The target is a DUF3347 domain-containing protein from Flavobacterium. Its binding site is a mostly helical surface, where methionine, leucine and isoleucine side chains lie among polar and charged ones. The binder is a nanobody, a single antibody domain with three variable loops, CDR1 to CDR3, on a supporting framework.

The target sequence is: MKNLIIAFSLFFAVGASAQAKKQLTPAKATPKAAVVAAPKLTNLEKAQKNVADLNAFIPLSAEKQATFTELFTTKYKMLEGAGDSADRKQIISYQIARKIEASIDAESFEKIKSNETLFQKLTN

The starting nanobody is: EVQLVESGGGLVQAGGSLRLSCVASGITISNDFMAWYRQPPGNERDWVATILGEETFYADSVKGRFTVSRDNAKNTLYLQMNSLEPEDTATYYCWDFDNSIWGQGTLVTVSS

Modelled complex:
Amino acid sequence: MKNLIIAFSLFFAVGASAQAKKQLTPAKATPKAAVVAAPKLTNLEKAQKNVADLNAFIPLSAEKQATFTELFTTKYKMLEGAGDSADRKQIISYQIARKIEASIDAESFEKIKSNETLFQKLTN
Amino acid sequence: EVQLVESGGGLVQAGGSLRLSCVASGITISNDFMAWYRQPPGNERDWVATILGEETFYADSVKGRFTVSRDNAKNTLYLQMNSLEPEDTATYYCWDFDNSIWGQGTLVTVSS
């Protein structure tokens, strides 16, 4: 039951997130110009790129990939909520780094930290 | 044996308040990365608030109205919801990243 709810929510958020971002705040963030530009990446799509980059560097089980997808999706949501606050973004980055560290073995984490480009992508 | 159980949902008039609880059993949540999500009827699950260490983060739609907190002695995560609007109607889910677990949800209905 719980795993079904999580899987259903995470998987189907992709289909709606790309074109239906207005489901989240349909009336509050009305754009001034009705520009139908190329869709920006959703938070889920950004998170999936984070997981793909991480998995290519340090292979992850399918279960770990799903777990990190949830983490990175939430990271991007929190970064949006932080607005222009550099202090709050730094707190988010620090805490995400700590959660990555707690979620993998120490050798793998040291490799990720040594790859500064990847590390910055995963934590920001 | 390991579970998160939400409670405190119900029917409330717009402008009212509710306090949701998420009680953990089989695990200790004291330093966990935890969040509240909500799923409005017929819509996708949407992020509401996160507690991470002593820091809290909120979706723009709930800032100033909702407060997430944690009581380690009771092993419970809370969501205080004030100034409720009909758009807040949803099933609210508690999530714990560290243990990779979701609660089963509690329904909040806000009538106009």

All structures and binding effects here are computed, and only experiments could confirm them. Residues are numbered sequentially along each chain, with no antibody numbering scheme.

At the start, the nanobody's Phe33 in CDR1 lies against target Leu71, Thr74, Met78, Ile96 and Lys99. Its Phe57 in CDR2 meets target Met78, Arg88 and Ile92, while Trp95, Phe97 and Asp98 make the main CDR3 contacts. Each step substitutes nanobody residues in the current lead, the best design so far, beginning with this one.

What happens on changing phenylalanine 57 to leucine?

Prediction: The variant is predicted to bind much more weakly, and no reliable bound arrangement emerges. Leucine is still hydrophobic, but it is smaller and branched, so it may be unable to cover target Met78, Arg88 and Ile92 as the flat ring does.

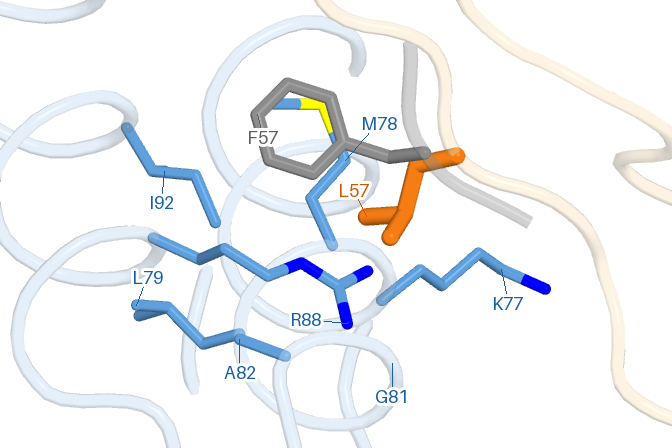
Phenylalanine 57 to leucine, with the old side chain gray, the new one orange, and target residues including Met78, Arg88 and Ile92 blue. These views use one predicted model apiece and draw its polar contacts as dashes; some don't hold up in repeat predictions, and the text doesn't count them.

How does phenylalanine 33 to tryptophan fare?

Prediction: Far weaker binding is expected. The original ring sits among target Leu71, Met78 and Ile96, and a larger double ring may suit that space less well. The variant cannot be placed with confidence, so this remains an inference.

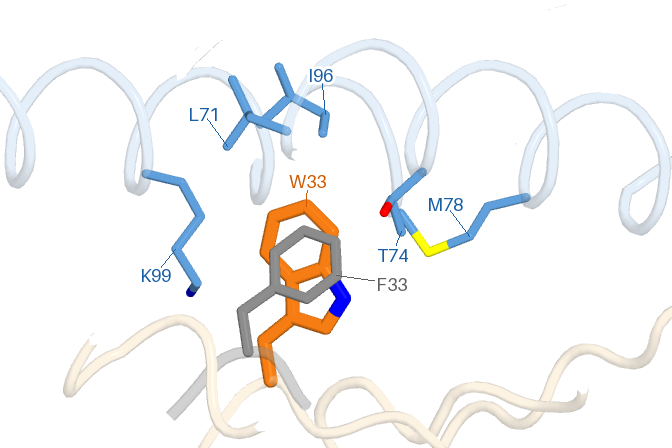
Phenylalanine 33 to tryptophan, among target Leu71, Thr74, Met78, Ile96 and Lys99.

In CDR3, what does tryptophan 95 to lysine do?

Prediction: This design is predicted to bind more weakly. Tryptophan hydrogen-bonds to target Glu70 and rests against both Glu70 and Thr74. Lysine forms a salt bridge with Glu70 but gives up Thr74. The nanobody shifts, its Phe97 trading target Thr67 and Lys99 for Glu70 and Thr74, and its Asp98 losing packing against Lys99. A new charge pair apparently cannot make up for the broad ring.

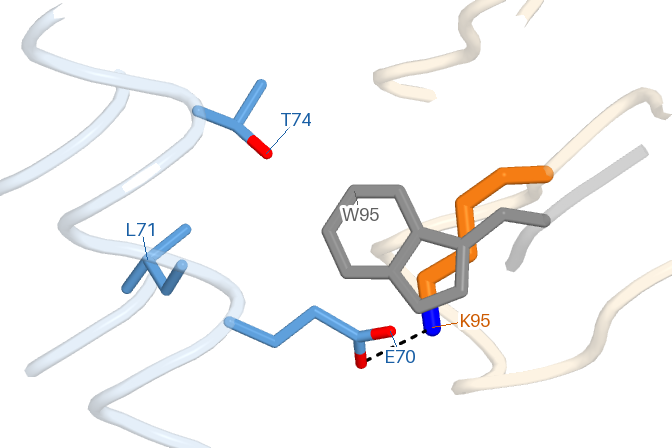
Tryptophan 95 to lysine, beside target Glu70, Leu71 and Thr74.

What about combining asparagine 31 to aspartate, aspartate 32 to tryptophan and phenylalanine 57 to methionine?

Prediction: The combination is predicted to bind much more weakly, with no dependable pose. In the lead, the backbone of Asn31 hydrogen-bonds to target Lys99, which Asp32 only grazes. Flexible methionine may be a poor stand-in for the ring at 57, but the CDR1 substitutions could also contribute.

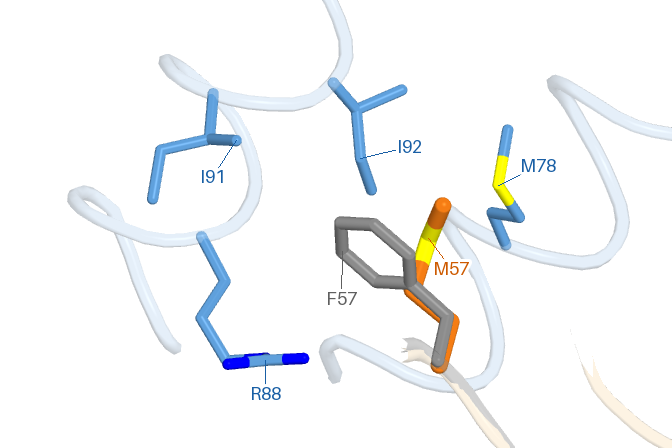
Phenylalanine 57 to methionine, overlaid on the earlier pose near target Met78, Arg88, Ile91 and Ile92.

What follows from threonine 56 to tyrosine, phenylalanine 57 to tryptophan and isoleucine 101 to valine?

Prediction: Computed binding is far weaker, and the new contacts are uncertain. The lead's Thr56 hydrogen-bonds through its backbone to target Arg88, while its Ile101 has no lasting contact. Enlarging two neighbours in CDR2 might crowd the patch around Arg88.

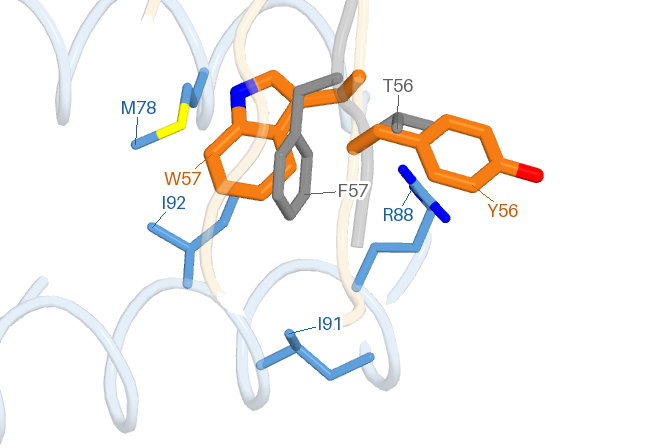
Phenylalanine 57 to tryptophan and threonine 56 to tyrosine, overlaid on the earlier pose near target Met78, Arg88 and Ile92.

How do glutamate 55 to serine, phenylalanine 57 to isoleucine and phenylalanine 97 to asparagine work together?

Prediction: The nanobody is predicted to bind much more weakly and finds no convincing position. Its Glu55 had rested on target Ile91, and its Phe97 on target Thr67, Leu71 and Lys99. Removing rings from CDR2 and CDR3 at once probably costs considerable packing surface.

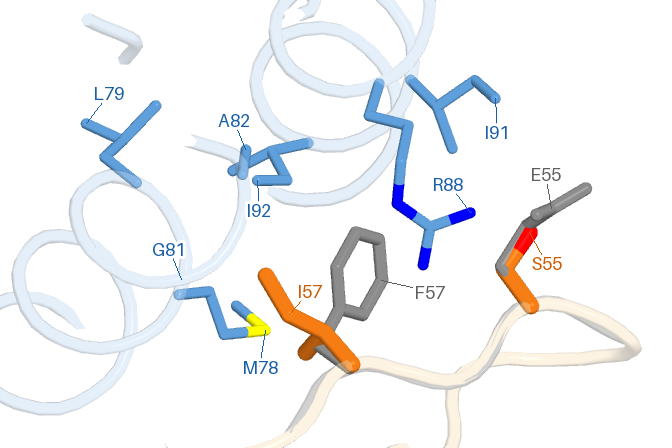
Phenylalanine 57 to isoleucine and glutamate 55 to serine, overlaid on the earlier pose near target Met78, Arg88, Ile91 and Ile92.

What if asparagine 31 to glutamine is paired with phenylalanine 97 to asparagine?

Prediction: Much weaker binding is predicted, without a trustworthy pose, even though Phe57 is intact. The nanobody's position 31 bonds to target Lys99 through backbone atoms that glutamine also has. That makes the small, polar replacement for the ring on target Leu71 the likelier cause, though it is not isolated.

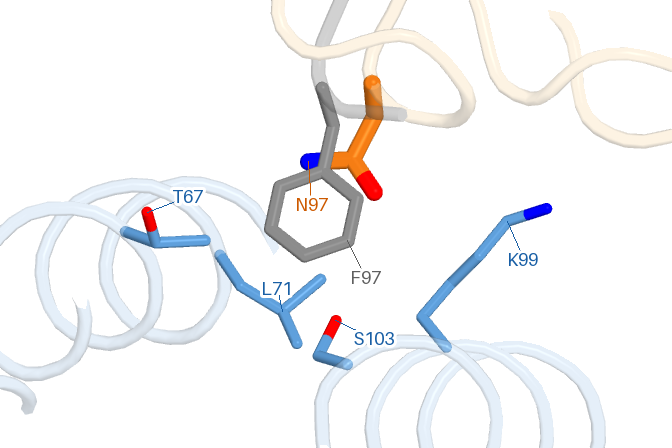
Phenylalanine 97 to asparagine, near target Thr67, Leu71, Lys99 and Ser103.

What is the effect of phenylalanine 57 to lysine with phenylalanine 97 to tryptophan?

Prediction: This pair is predicted to bind far more weakly. Lysine would bring a positive charge near target Arg88, and tryptophan would add bulk by target Leu71. With no reliable complex, either could be responsible.

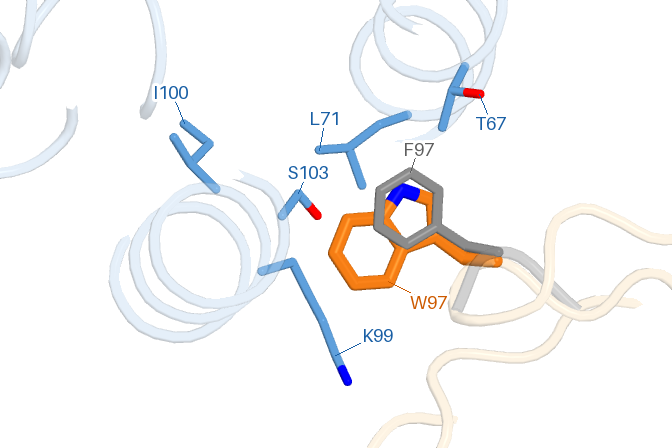
Phenylalanine 97 to tryptophan, overlaid on the earlier pose near target Thr67, Leu71 and Lys99.

Where do asparagine 31 to aspartate, phenylalanine 97 to leucine and serine 100 to threonine take the design?

Prediction: It is expected to bind much more weakly, so the starting nanobody remains the current lead. Its Ser100 only brushes target Thr67, whereas Phe97 spans target Thr67, Leu71 and Lys99. Leucine may cover that stretch poorly, but the variant's placement is too uncertain to tell.

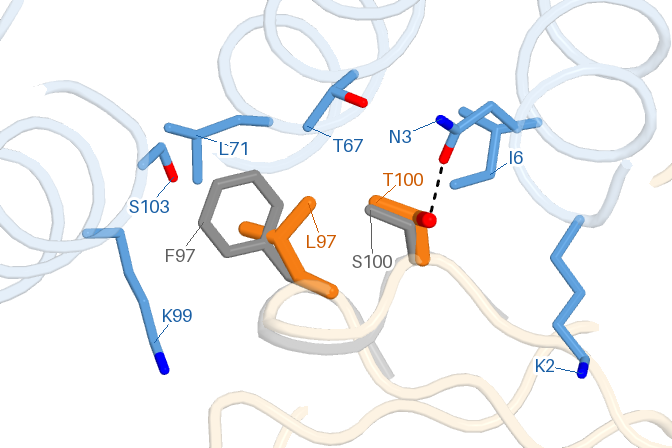
Phenylalanine 97 to leucine and serine 100 to threonine, with target residues including Thr67, Leu71 and Lys99.

What comes of asparagine 31 to aspartate together with glutamate 54 to glycine?

Prediction: The variant is predicted to bind more tightly, and both substitutions pass into the current lead. The pose shifts, position 31 loses its backbone hydrogen bond to target Lys99, and the nanobody's Leu52 gains packing against target Met78. Position 54 has no steady contact before or after. Glycine may let CDR2 settle differently, but the contacts do not clearly explain the gain.

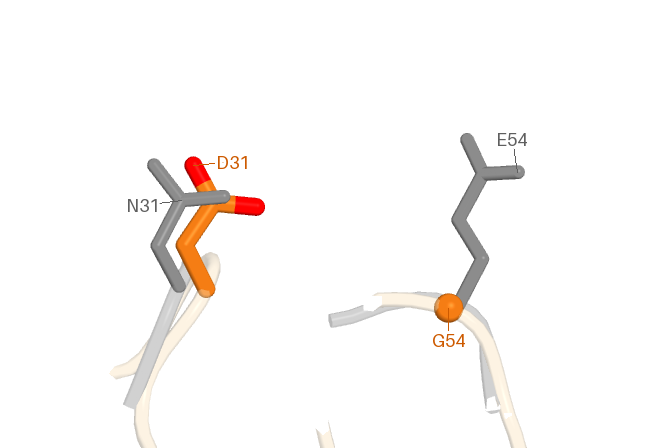
Asparagine 31 to aspartate and glutamate 54 to glycine, with no target residue near enough to draw.

How does this lead respond to phenylalanine 33 to leucine and tryptophan 95 to tyrosine?

Prediction: Modelled binding becomes far weaker, with no clear pose. Both side chains shrink, which could loosen packing around target Thr74, a residue that both original rings touch.

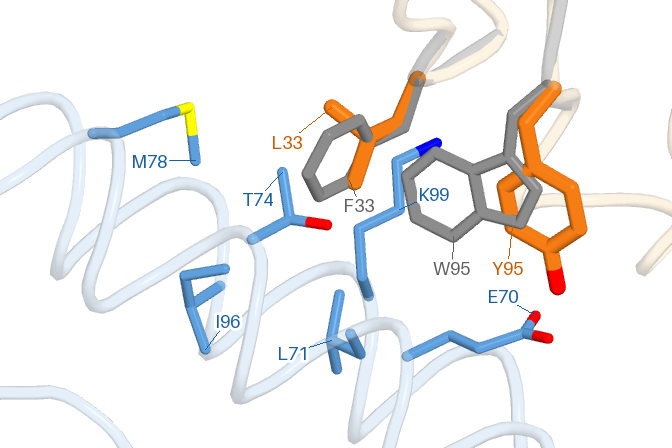
Phenylalanine 33 to leucine and tryptophan 95 to tyrosine, overlaid on the earlier pose near target Glu70, Leu71, Thr74 and Met78.

What about phenylalanine 33 to tryptophan, glycine 53 to aspartate and glutamate 55 to aspartate?

Prediction: This design is predicted to bind much more weakly. Its Trp33 keeps the same neighbours as phenylalanine, and Asp53 forms a salt bridge with target Arg98, where glycine had only skimmed target Gln95. The shorter Asp55 stays on target Ile91 but loses the salt bridge that this lead makes to Arg88. Framework Trp102 also loses a hydrogen bond to target Glu70. Tryptophan at 33 is a suspect given its earlier result alone, so keeping the same contacts need not mean fitting equally well.

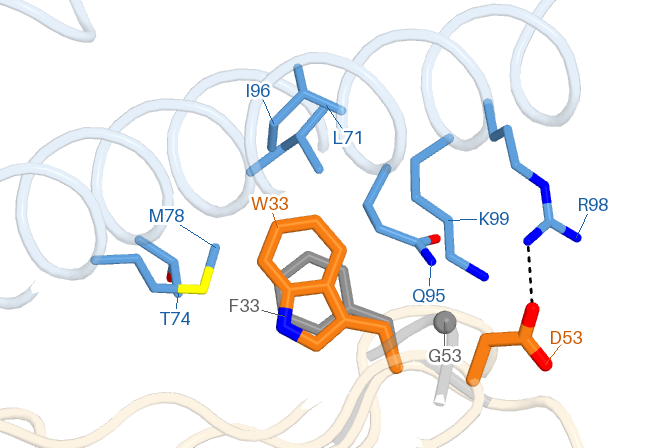
Phenylalanine 33 to tryptophan and glycine 53 to aspartate, with the old binder overlaid on the new pose near target Met78, Gln95, Arg98 and Lys99.

What does phenylalanine 57 to glutamine do alone?

Prediction: Far weaker binding is predicted, and the complex is poorly defined. A polar amide is presumably a poor match for target Met78 and Ile92, which the ring had covered.

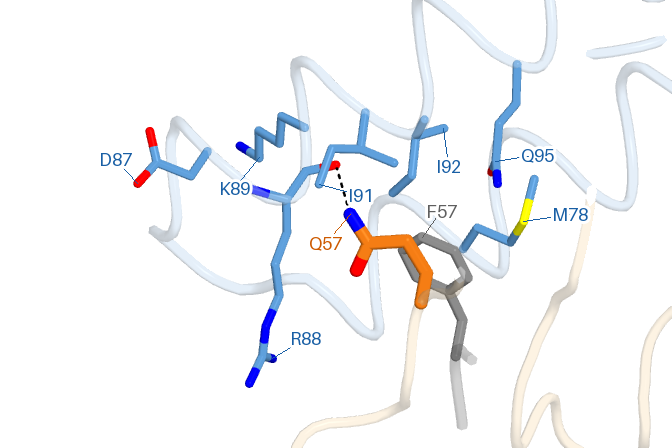
Phenylalanine 57 to glutamine, with target residues including Met78, Arg88, Ile91 and Ile92.

How do glutamate 55 to valine, tryptophan 95 to tyrosine and phenylalanine 97 to threonine fare?

Prediction: Together they give a nanobody predicted to bind much more weakly, with no settled placement. Valine cannot keep the salt bridge to target Arg88, and CDR3 offers less aromatic surface to target Glu70, Leu71 and Thr74. These possible costs cannot be separated here.

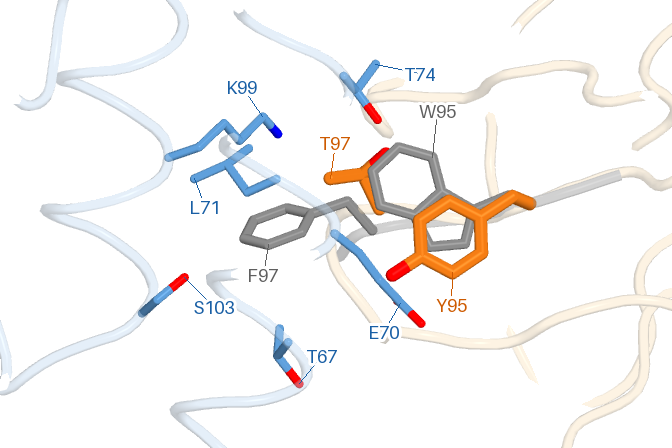
Phenylalanine 97 to threonine and tryptophan 95 to tyrosine, overlaid on the earlier pose near target Thr67, Glu70, Leu71 and Thr74.

What happens with just glutamate 55 to tyrosine?

Prediction: The design is predicted to bind more tightly and becomes the current lead. Tyrosine gives up the salt bridge to target Arg88 while staying against Ile91, where a ring may pack well. The nanobody's Asp31 gains a backbone hydrogen bond to target Lys99, and its Leu52 moves from target Met78 to Lys99. The salt bridge therefore appears dispensable.

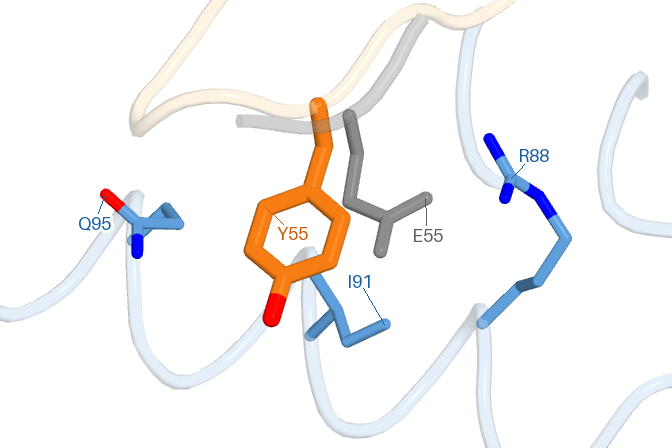
Glutamate 55 to tyrosine, beside target Arg88, Ile91 and Gln95.

What results from tyrosine 55 to isoleucine with serine 100 to threonine?

Prediction: Binding is computed to be much weaker, and neither substitution is kept. Isoleucine still touches target Ile91, but threonine loses the hydrogen bond that this lead's Ser100 makes to target Thr67. As the nanobody shifts, its Leu52 regains target Met78 and its Asp31 loses the backbone bond to Lys99. The lost hydrogen bonds may explain part of the decline.

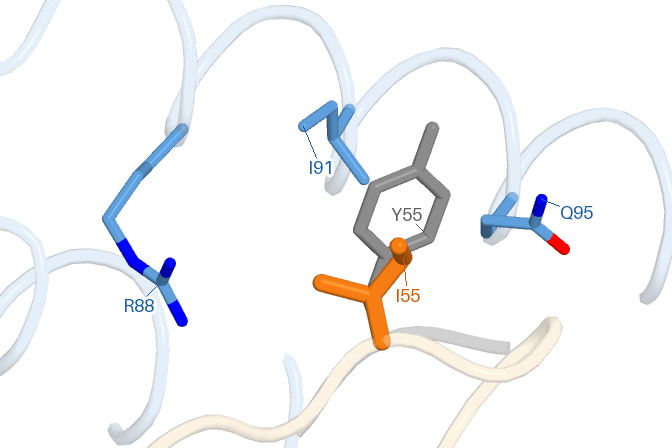
Tyrosine 55 to isoleucine, beside target Arg88, Ile91 and Gln95.

What about aspartate 31 to asparagine, leucine 52 to valine and tyrosine 55 to aspartate?

Prediction: This variant is predicted to bind more tightly, and all three substitutions enter the current lead. The restored Asn31 keeps the backbone bond to target Lys99, while the smaller Val52 leaves Lys99 but stays on target Gln95. Asp55 holds on to target Ile91 and adds a hydrogen bond to Gln95, whose amide can donate to a carboxylate. The pose shifts, and the nanobody's Phe57 now reaches Ile91 too. Since Asp55 also appeared in a variant with much weaker predicted binding, any benefit may depend on its neighbours.

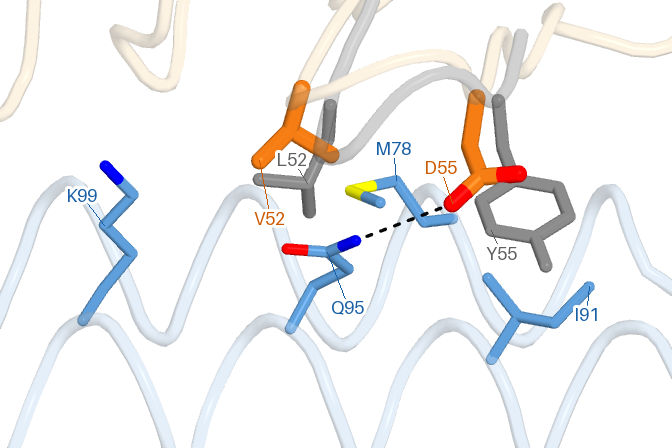
Leucine 52 to valine and tyrosine 55 to aspartate, near target Met78, Ile91, Gln95 and Lys99.

What do threonine 56 to serine and phenylalanine 57 to histidine do?

Prediction: The result is expected to bind far more weakly and lacks a reliable pose. Serine could in principle keep the backbone bond to target Arg88. Histidine's smaller, more polar ring seems the likelier problem against target Met78, Ile91 and Ile92.

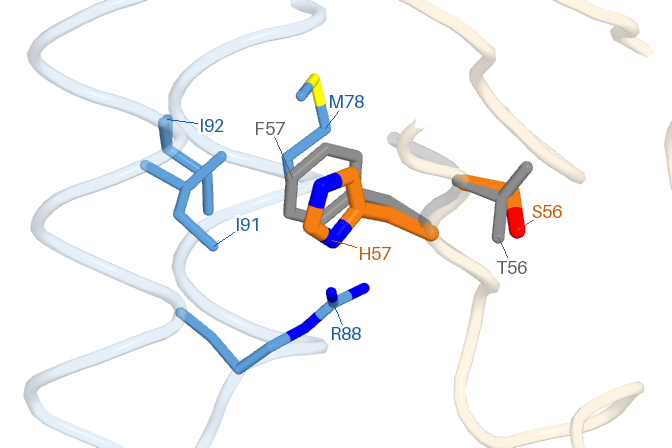
Phenylalanine 57 to histidine and threonine 56 to serine, overlaid on the earlier pose near target Met78, Arg88, Ile91 and Ile92.

How does phenylalanine 57 to tyrosine fare?

Prediction: It is predicted to bind much more weakly, leaving the lead unchanged. The only addition is a hydroxyl, which may lack room or a hydrogen-bond partner among target Met78, Ile91 and Ile92. No dependable structure is available to check this.

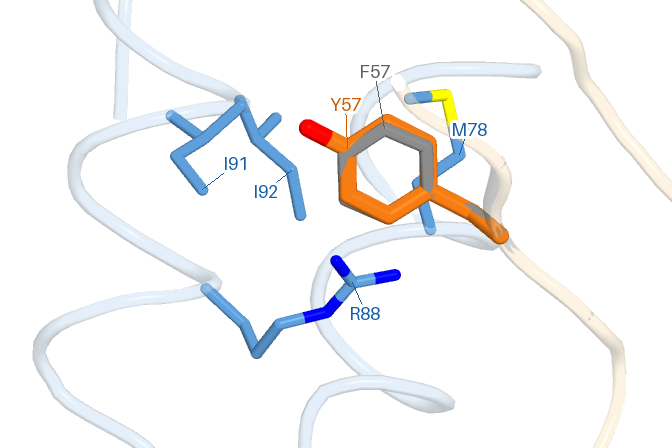
Phenylalanine 57 to tyrosine, overlaid on the earlier pose near target Met78, Arg88, Ile91 and Ile92.

The best design overall is: EVQLVESGGGLVQAGGSLRLSCVASGITISNDFMAWYRQPPGNERDWVATIVGGDTFYADSVKGRFTVSRDNAKNTLYLQMNSLEPEDTATYYCWDFDNSIWGQGTLVTVSS

It differs from the start by leucine 52 to valine, glutamate 54 to glycine and glutamate 55 to aspartate, all in CDR2. It is predicted to bind much more tightly than the starting nanobody, and its interface is modelled with confidence.

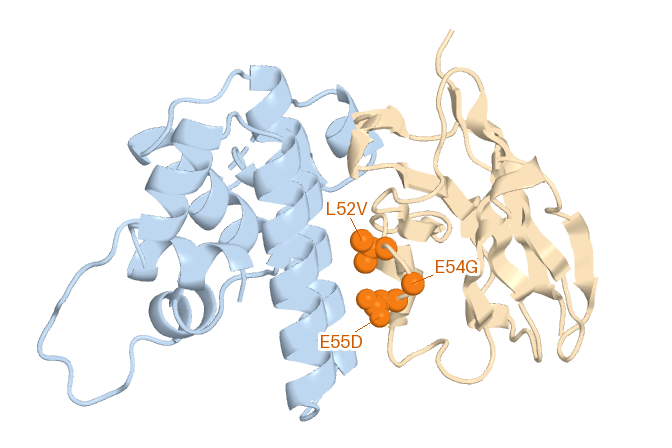
The final complex, with the target pale blue, the nanobody pale orange and the side chains that differ from the start as orange spheres.

For this target, the predictions favor aromatic side chains of particular shapes laid across the helices. The clearest case is the nanobody's Phe57 against target Met78, Arg88, Ile91 and Ile92, where leucine, glutamine and even tyrosine each sharply weaken predicted binding on their own. Phenylalanine is also preferred to tryptophan at binder position 33, and tryptophan to lysine at 95, beside target Glu70. The binder's Phe97 looks worth keeping too, although it is only ever replaced alongside other residues.

Around these rings, the favored design makes backbone hydrogen bonds from Asn31 and Thr56 to target Lys99 and Arg88, salt bridges from Asp46 and Asp98 to target Lys77 and Lys99, and hydrogen bonds from Ser100 and Trp102 to target Thr67 and Glu70. Its framework Tyr37 and Trp47, never varied, meet target Thr74 and Met78 respectively. The room for predicted improvement lies in CDR2, with a compact valine at 52, glycine at 54 and a residue at 55 that rests on target Ile91, in the best combination an aspartate that also bonds to Gln95. The predictions argue against resizing the central rings, making them polar, or trading their packing for a salt bridge.